Designing a minibinder against a CFA20 domain-containing protein

The target is a eukaryotic CFA20 domain-containing protein, possibly just one domain of it: MFRNTFQSGFLSILYSIGSKPLQIWDSKVKNGHIKRITDQDIQSSVLEIMGTNVSTSYIVCPADPKQTLGIKLPFLVMIIKNLKKYFTFEVQVLDDKGVKRRFRASNYQSTTRVKPFICTMPMRLDEGWNQIQFNLSDFTRRAYGTNYVETLRVQIHANCRIRRIYFSDRLYSEEELPPEFKLYIPTSHESVTATSADCNNGPTDEVFIEPIMEPGETMAEADAPPTIDSVGSEGVGSEGARQQAVEVSSP

The starting design is a minibinder of 67 residues: GDLFIVQSGDYFLILQIIPDSENEYVYYLDFQYAKLYKISIKTKNKKKIKKLFKKYLKKYEELVASQ

The two are predicted to dock like this:
Amino acid sequence: MFRNTFQSGFLSILYSIGSKPLQIWDSKVKNGHIKRITDQDIQSSVLEIMGTNVSTSYIVCPADPKQTLGIKLPFLVMIIKNLKKYFTFEVQVLDDKGVKRRFRASNYQSTTRVKPFICTMPMRLDEGWNQIQFNLSDFTRRAYGTNYVETLRVQIHANCRIRRIYFSDRLYSEEELPPEFKLYIPTSHESVTATSADCNNGPTDEVFIEPIMEPGETMAEADAPPTIDSVGSEGVGSEGARQQAVEVSSP
Amino acid sequence: GDLFIVQSGDYFLILQIIPDSENEYVYYLDFQYAKLYKISIKTKNKKKIKKLFKKYLKKYEELVASQ
Repeated sequence: MFRNTFQSGFLSILYSIGSKPLQIWDSKVKNGHIKRITDQDIQSSVLEIMGTNVSTSYIVCPADPKQTLGIKLPFLVMIIKNLKKYFTFEVQVLDDKGVKRRFRASNYQSTTRVKPFICTMPMRLDEGWNQIQFNLSDFTRRAYGTNYVETLRVQIHANCRIRRIYFSDRLYSEEELPPEFKLYIPTSHESVTATSADCNNGPTDEVFIEPIMEPGETMAEADAPPTIDSVGSEGVGSEGARQQAVEVSSP
Repeated sequence: GDLFIVQSGDYFLILQIIPDSENEYVYYLDFQYAKLYKISIKTKNKKKIKKLFKKYLKKYEELVASQ
């Protein structure tokens, strides 16, 4: 889509206020919804993605699965509201070895797992609206020892609200952002006092995606948990020994 | 696909199917069946994980229905 275009500054791929915010996206929904609503914290339209099964409700771009984005800008920035539910997103990149690498970030995982074709990593979101900043060059280098070339595909799952998704050539401060890229859109010539008070209810926190494994915080060693031993794999005979079926892990 | 994630209250069931090499997959199955306890399984055995996933999904649905 963008590979043969000049790319600098900002490249927006989703804006919730636009006339067709999903123009380059395909969507799938099961037992949930994808719809534009008014968010009370920012008093503006946002895209809401909800589903009881996170994996079956999502948006993906490009809409055509045979196409790729071809975006070379190294920073992916997303303005996402934490709905206090599980949330995940995925970005597929091409590296300089010609390998397609998937980065999956989620709030349900506590450690980073690096595999040849996918890296899954934790993402911690603050309450309310977040600015997620993903340095694709840095992650590609740290995870695989290779150089980022371009982004091929972006996929955003339930459960979240989205204001904007864009790529940039560097990280920009809030003061440097054009008004249309900010979480709170100024209304024309309203009282400065009213606008200031509203926009500070939930300033966007910066969230960084880190490839480094976090120290496991043990809720319980669970060596003697309440028995769910029938959940243990005794149904696999001797080969499904209970030690494999009952693996207590703590983050 | 390669992902299944459901949650309700203190319970969740997560299956991740992760390509480990050209033709190999690693299965991660995580089941929080109580507020402070979860079972986490990592295996390459598809038959085993399919059987466990069915069992845990049934238990998850029972737990959610009873809360």

The site on the target includes a stretch from T52 to S55, the aromatic residues Y86 and Y108, and the basic residues R102, R104, R113 and K115. The binder meets it mainly through its first two beta strands. All structures and binding effects here are computed, and only experiments could confirm them. Each variant is built from and compared with the working design, meaning the best so far.

Problem: What happens when F4I replaces an aromatic ring with a branched aliphatic side chain in the binder's first strand?

Solution: The modelled interface deteriorates sharply. Binder F4 rests against target N53, whereas the variant cannot be placed on the target with confidence. Both side chains are hydrophobic, so the size or flat face of the ring may be what matters.

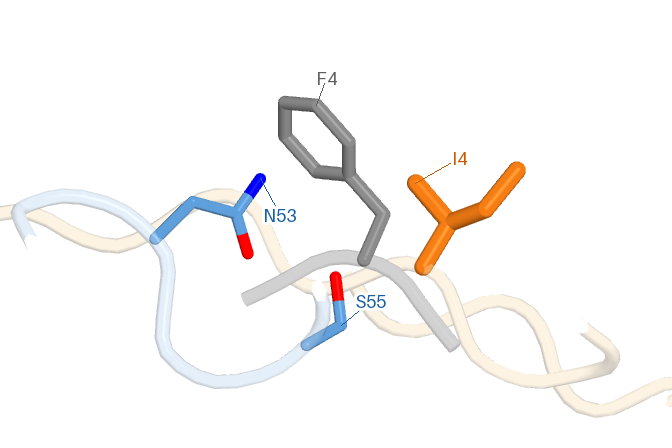
F4I beside target N53 and S55, with the old side chain gray, the new one orange and target residues blue. Only one of the repeated predictions is pictured each time, with dashes for its possible hydrogen bonds; a bond that most other predictions lack is treated as absent in the text.

Problem: How does the binder fare with two smaller side chains, L3S in the first strand and Y28A in the third?

Solution: It ranks far lower, with no reliable pose. Binder L3 lies against target S55 and R104, its backbone hydrogen bonding to S55, while binder Y28 touches target R113. Both mutations remove packing surface, and either could be responsible.

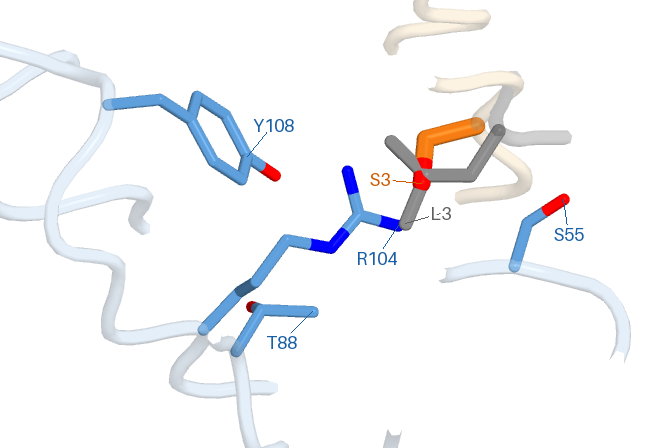
L3S, overlaid on the earlier pose, near target S55 and R104.

Problem: Does V6L, which adds one carbon in the first strand, change the prediction?

Solution: Predicted affinity decreases. Binder V6 contacts target N53, but with leucine the binding mode becomes uncertain. Valine branches at its beta carbon, a shape that favors strands and may help hold this segment in place.

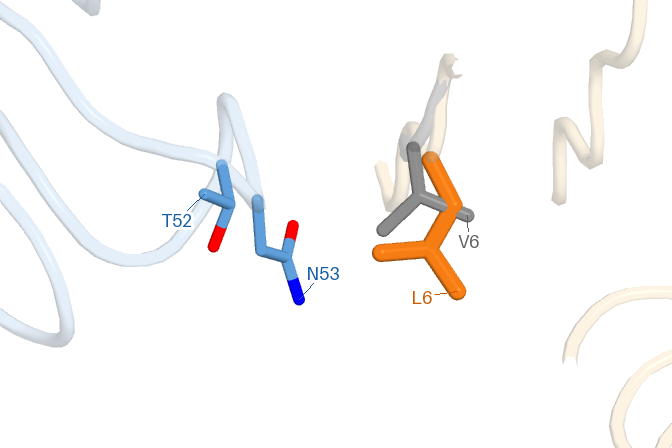
V6L, overlaid on the earlier pose, beside target T52 and N53.

Problem: What does the extra methyl group of S40T do in the fourth strand?

Solution: It is predicted to be severely damaging. Binder S40 has no consistent partner on the target, and the variant yields no trustworthy complex, so the contacts leave this result unexplained.

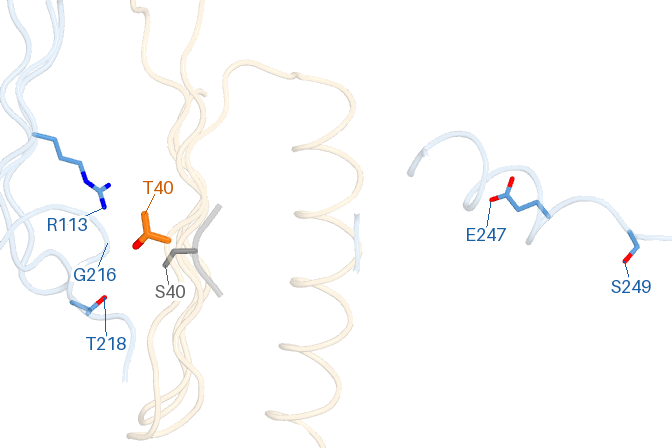
S40T with target R113, T218, E247 and S249.

Problem: In the binder's first helix, what follows from K48H?

Solution: The mutation is predicted to be tolerated, ranking about the same, and is not carried forward. Binder K48 touches and hydrogen bonds to target Q244; histidine keeps no steady contact, and the pose shifts. That hydrogen bond apparently contributes little.

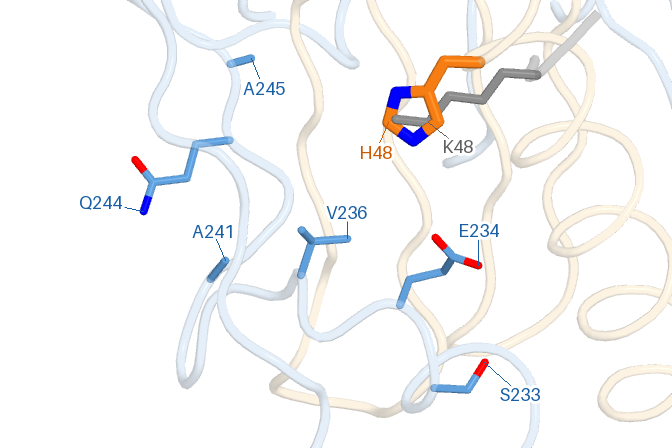
K48H near target A241, Q244 and A245.

Problem: Suppose I14L in the second strand is paired with K38T in the fourth. Where does the variant rank?

Solution: Much lower, and its placement is unreliable. Binder I14 sits against target Y86 and Y108, while binder K38 has no lasting contact. Altered branching beside the tyrosines is a plausible cause, but K38T cannot be excluded.

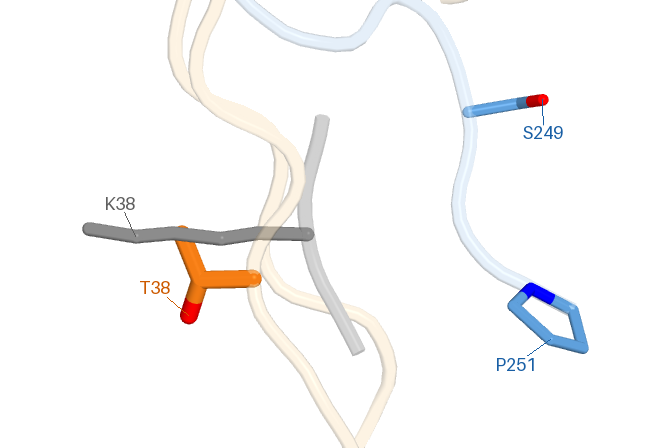
K38T with target S249 and P251.

Problem: What comes of combining I5M in the first strand with I18D in the second?

Solution: Predicted affinity decreases steeply, and no dependable pose emerges. Binder I5 makes backbone hydrogen bonds to target N53 and V54 and nestles against V54, Y86 and Y108. Binder I18 meets target K115 and I118. Methionine adds flexibility and aspartate puts charge into a largely nonpolar contact; either might do harm.

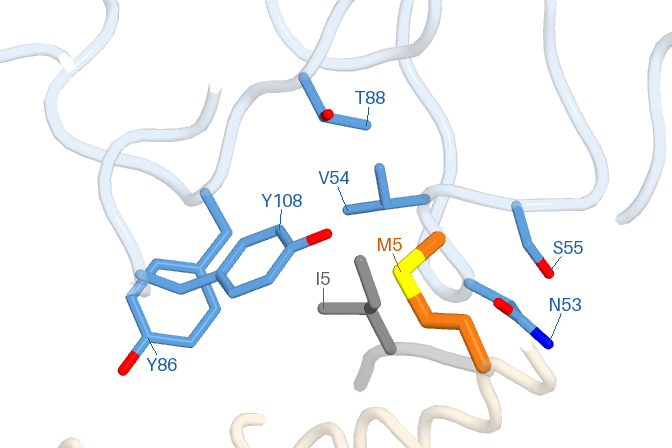
I5M, overlaid on the earlier pose, among target V54, Y86 and Y108.

Problem: V26Q and Y28E make the third strand more polar. How does the model respond?

Solution: The modelled interface deteriorates greatly, leaving the binder's position in doubt. Binder V26 has no steady contact, and Y28 leans on target R113. Glutamate could in principle pair with that arginine, but it lacks tyrosine's broad face, and both mutations may weaken the strand. Their effects cannot be separated.

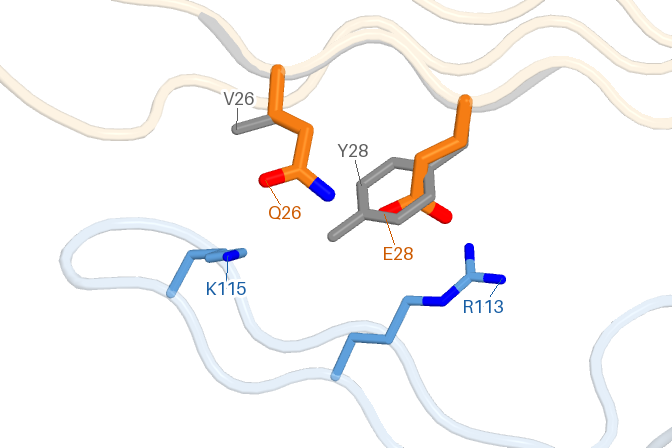
V26Q and Y28E, overlaid on the earlier pose, near target R113 and K115.

Problem: What is the effect of Q7I, a polar-to-hydrophobic exchange in the first strand?

Solution: It is predicted to be highly damaging, with no credible docking. Binder Q7 lies along target K85 and Y86 and hydrogen bonds to the Y86 backbone. Isoleucine's side chain cannot make that bond, which probably helps position the strand.

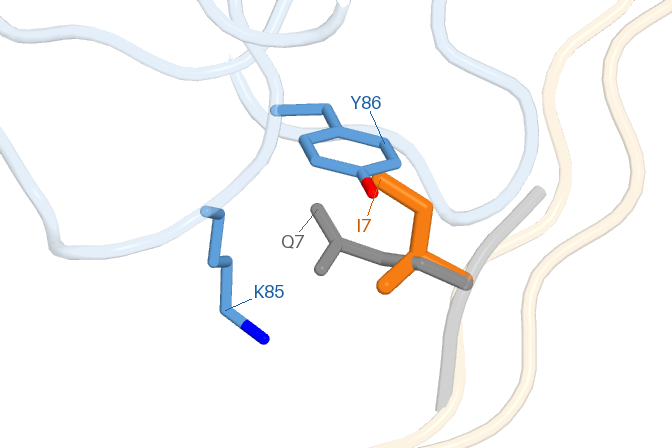
Q7I, overlaid on the earlier pose, beside target K85 and Y86.

Problem: And what of a hydrophobic-to-polar exchange, L36N, in the loop before the fourth strand?

Solution: This variant ranks higher and becomes the working design. Binder L36 only grazes target M219, and in the shifted pose asparagine has no regular partner. No new contact explains the gain, though asparagine may suit the loop better.

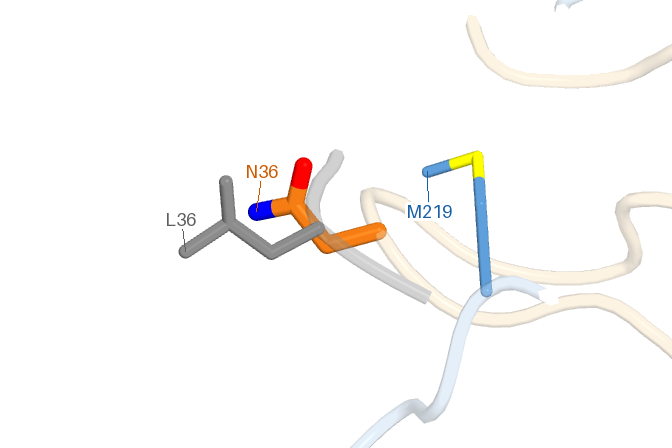
L36N near target M219.

Problem: With N36 in place, how does Q16F in the second strand perform?

Solution: Predicted affinity decreases markedly. Binder Q16 hydrogen bonds to target R104, while the variant finds no convincing pose. Aromatic rings can stack on arginine, but this position seems to prefer the slimmer, hydrogen-bonding amide.

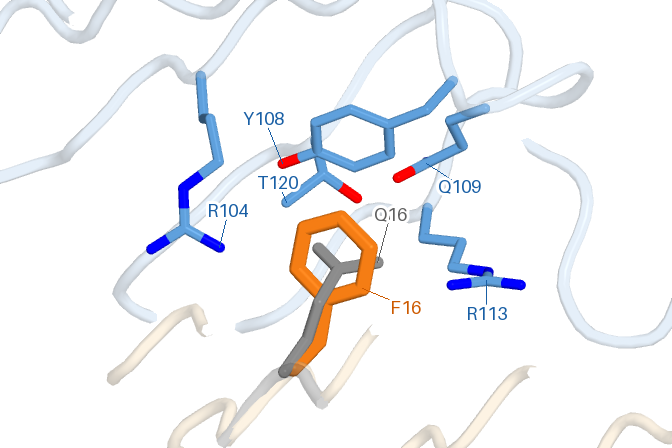
Q16F, overlaid on the earlier pose, among target R104, Y108 and Q109.

Problem: What happens when the second strand receives the single mutation I14M?

Solution: The variant ranks far lower. Binder I14 touches both target Y86 and Y108; methionine keeps only Y108, and the pose moves. Together with the earlier variant containing I14L, this suggests that isoleucine's beta-branched shape matters beyond its hydrophobicity.

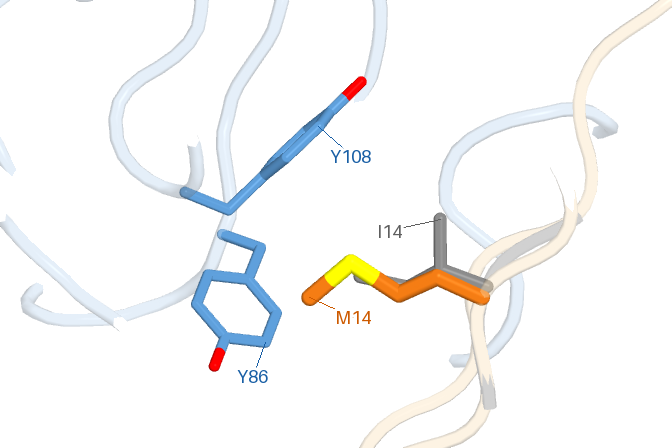
I14M beside target Y86 and Y108.

Problem: D20Q removes a negative charge from the second strand. What is the result?

Solution: The modelled interface deteriorates. Binder D20 forms a salt bridge with target K115, which glutamine merely touches. As the pose shifts, binder Q7, P19 and Y33 also lose contact with target K85, I118 and P226, respectively. The cost may come from these wider losses as well as the missing charge.

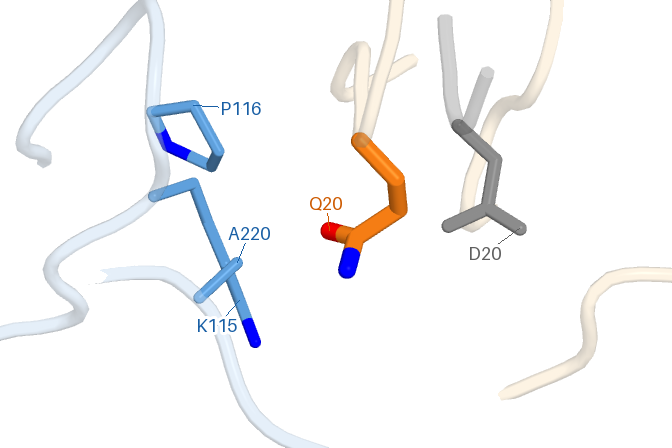
D20Q near target K115 and P116.

Problem: How does trading a ring for a positive charge, Y37K, affect the fourth strand?

Solution: It is predicted to be advantageous and joins the working design. Binder Y37 lies across target D223 through P226 and hydrogen bonds to the A224 backbone. Lysine holds none of these contacts in the altered pose. They appear dispensable, although their loss does not itself explain the gain.

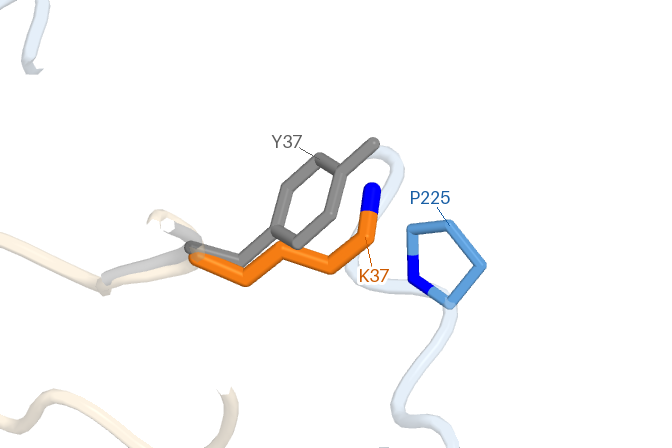
Y37K near target P225, with the earlier binder overlaid on the new pose.

Problem: Back in the first strand, what does V6E do?

Solution: Predicted affinity decreases greatly. Binder V6 touches target N53, and glutamate reaches both T52 and N53 as the binder shifts, so touching more residues is no guarantee of a gain. As with V6L, losing a compact, strand-favoring side chain may be the cause.

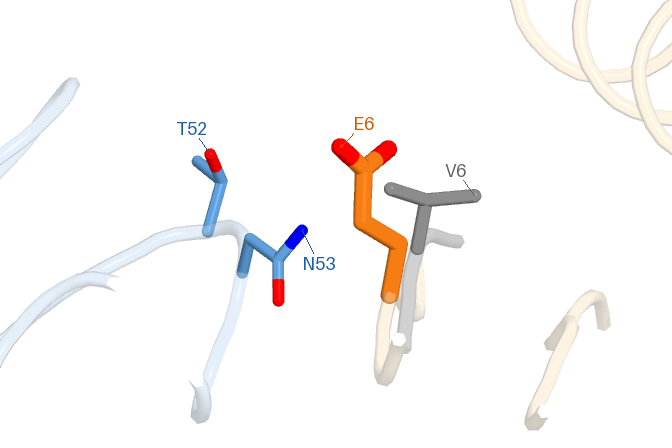
V6E beside target T52 and N53.

Problem: Where do I5A in the first strand and D20L in the second take the design together?

Solution: The modelled interface improves, and both mutations are kept. Binder A5 retains the backbone bonds to target N53 and V54 and the packing with V54 and Y108, but no longer reaches Y86. Binder L20 rests on target K115 in place of the salt bridge. In the adjusted pose, binder Q16 gains a hydrogen bond to target Q109, and binder P19 leaves target I118. Leucine may suit lysine's hydrocarbon stem better than glutamine does, but neither mutation can be credited alone.

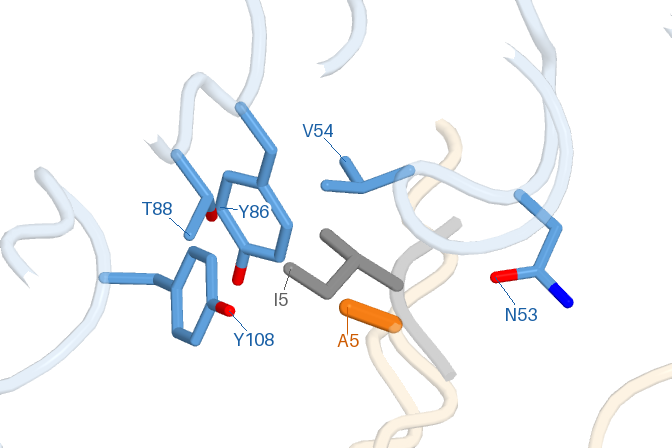
I5A among target N53, V54, Y86 and Y108.

Problem: What if the same first-strand position now takes A5V?

Solution: Predicted affinity increases, and valine enters the working design. Binder V5 keeps alanine's backbone bonds and packing and adds contact with target Y86, although the pose shifts and binder I14 loses that tyrosine. Valine probably fills space that alanine leaves empty while also favoring the strand.

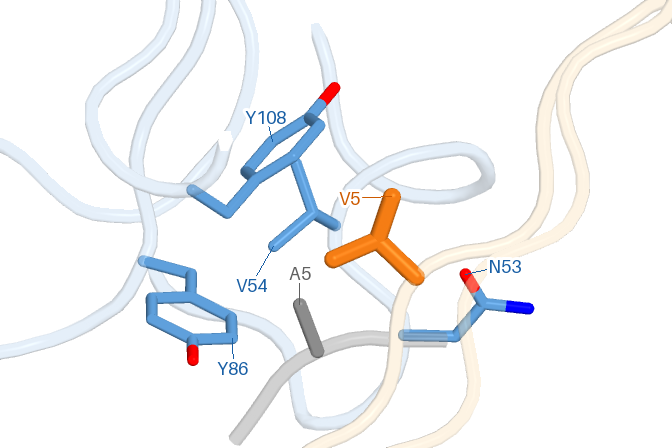
A5V with target N53, V54, Y86 and Y108.

Problem: How does an aromatic side chain, V5F, fare there?

Solution: It ranks lower, so valine stays. Binder F5 adds packing with target S55 and T88, and its backbone bonds move from target N53 and V54 to V54 and S55. Binder Q7 gains contacts with target T52 and V54 but leaves K85; binder L3 loses its bond to target S55, and binder F4 loses target N53. The bulky ring seems to push the strand out of its former alignment.

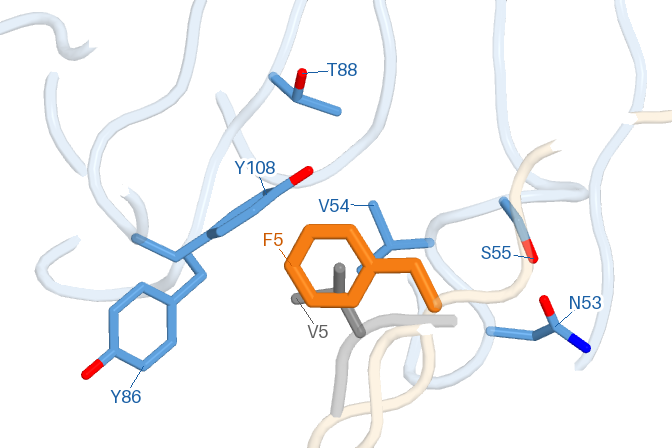
V5F among target V54, S55, Y86, T88 and Y108.

The best design overall carries I5V, D20L, L36N and Y37K, ranks far higher than the start, and has a confidently predicted interface: GDLFVVQSGDYFLILQIIPLSENEYVYYLDFQYAKNKKISIKTKNKKKIKKLFKKYLKKYEELVASQ

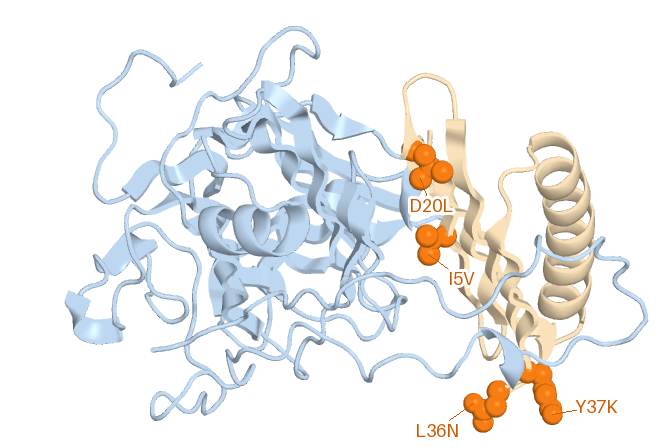
The final complex, with the target pale blue, the binder pale orange and side chains that differ from the start as orange spheres.

Against this target, the predictions favor a first strand held by backbone hydrogen bonds from binder positions 3 and 5 to target N53, V54 and S55. Position 5 suits a medium-sized hydrophobic side chain against target V54, Y86 and Y108: valine outranks alanine and phenylalanine, though it is never compared directly with isoleucine. Around it, the preferred binder residues are aromatic F4, compact V6 and hydrogen-bonding Q7.

In the second strand, the predictions favor beta-branched I14 against target Y108 and the amide of Q16 beside target R104 and Q109. Binder position 20 can meet target K115 with aspartate or, in the best design, leucine, whereas glutamine ranks below aspartate. Binder L3, I18 and Y28 seem worth keeping for their packing, on evidence from paired mutations only. The salt bridges from binder D2 to target R102 and R104, and binder F12's contact with target Y86, persist but are untested.

Contacts with target M219 through P226 and with Q244 appear unnecessary, and polar residues are favored at binder positions 36 and 37. The predictions argue against bulk at binder position 5, longer side chains at 6, hydrophobic replacements for Q7 or Q16, and assuming that mild-looking mutations such as I14M or S40T are harmless.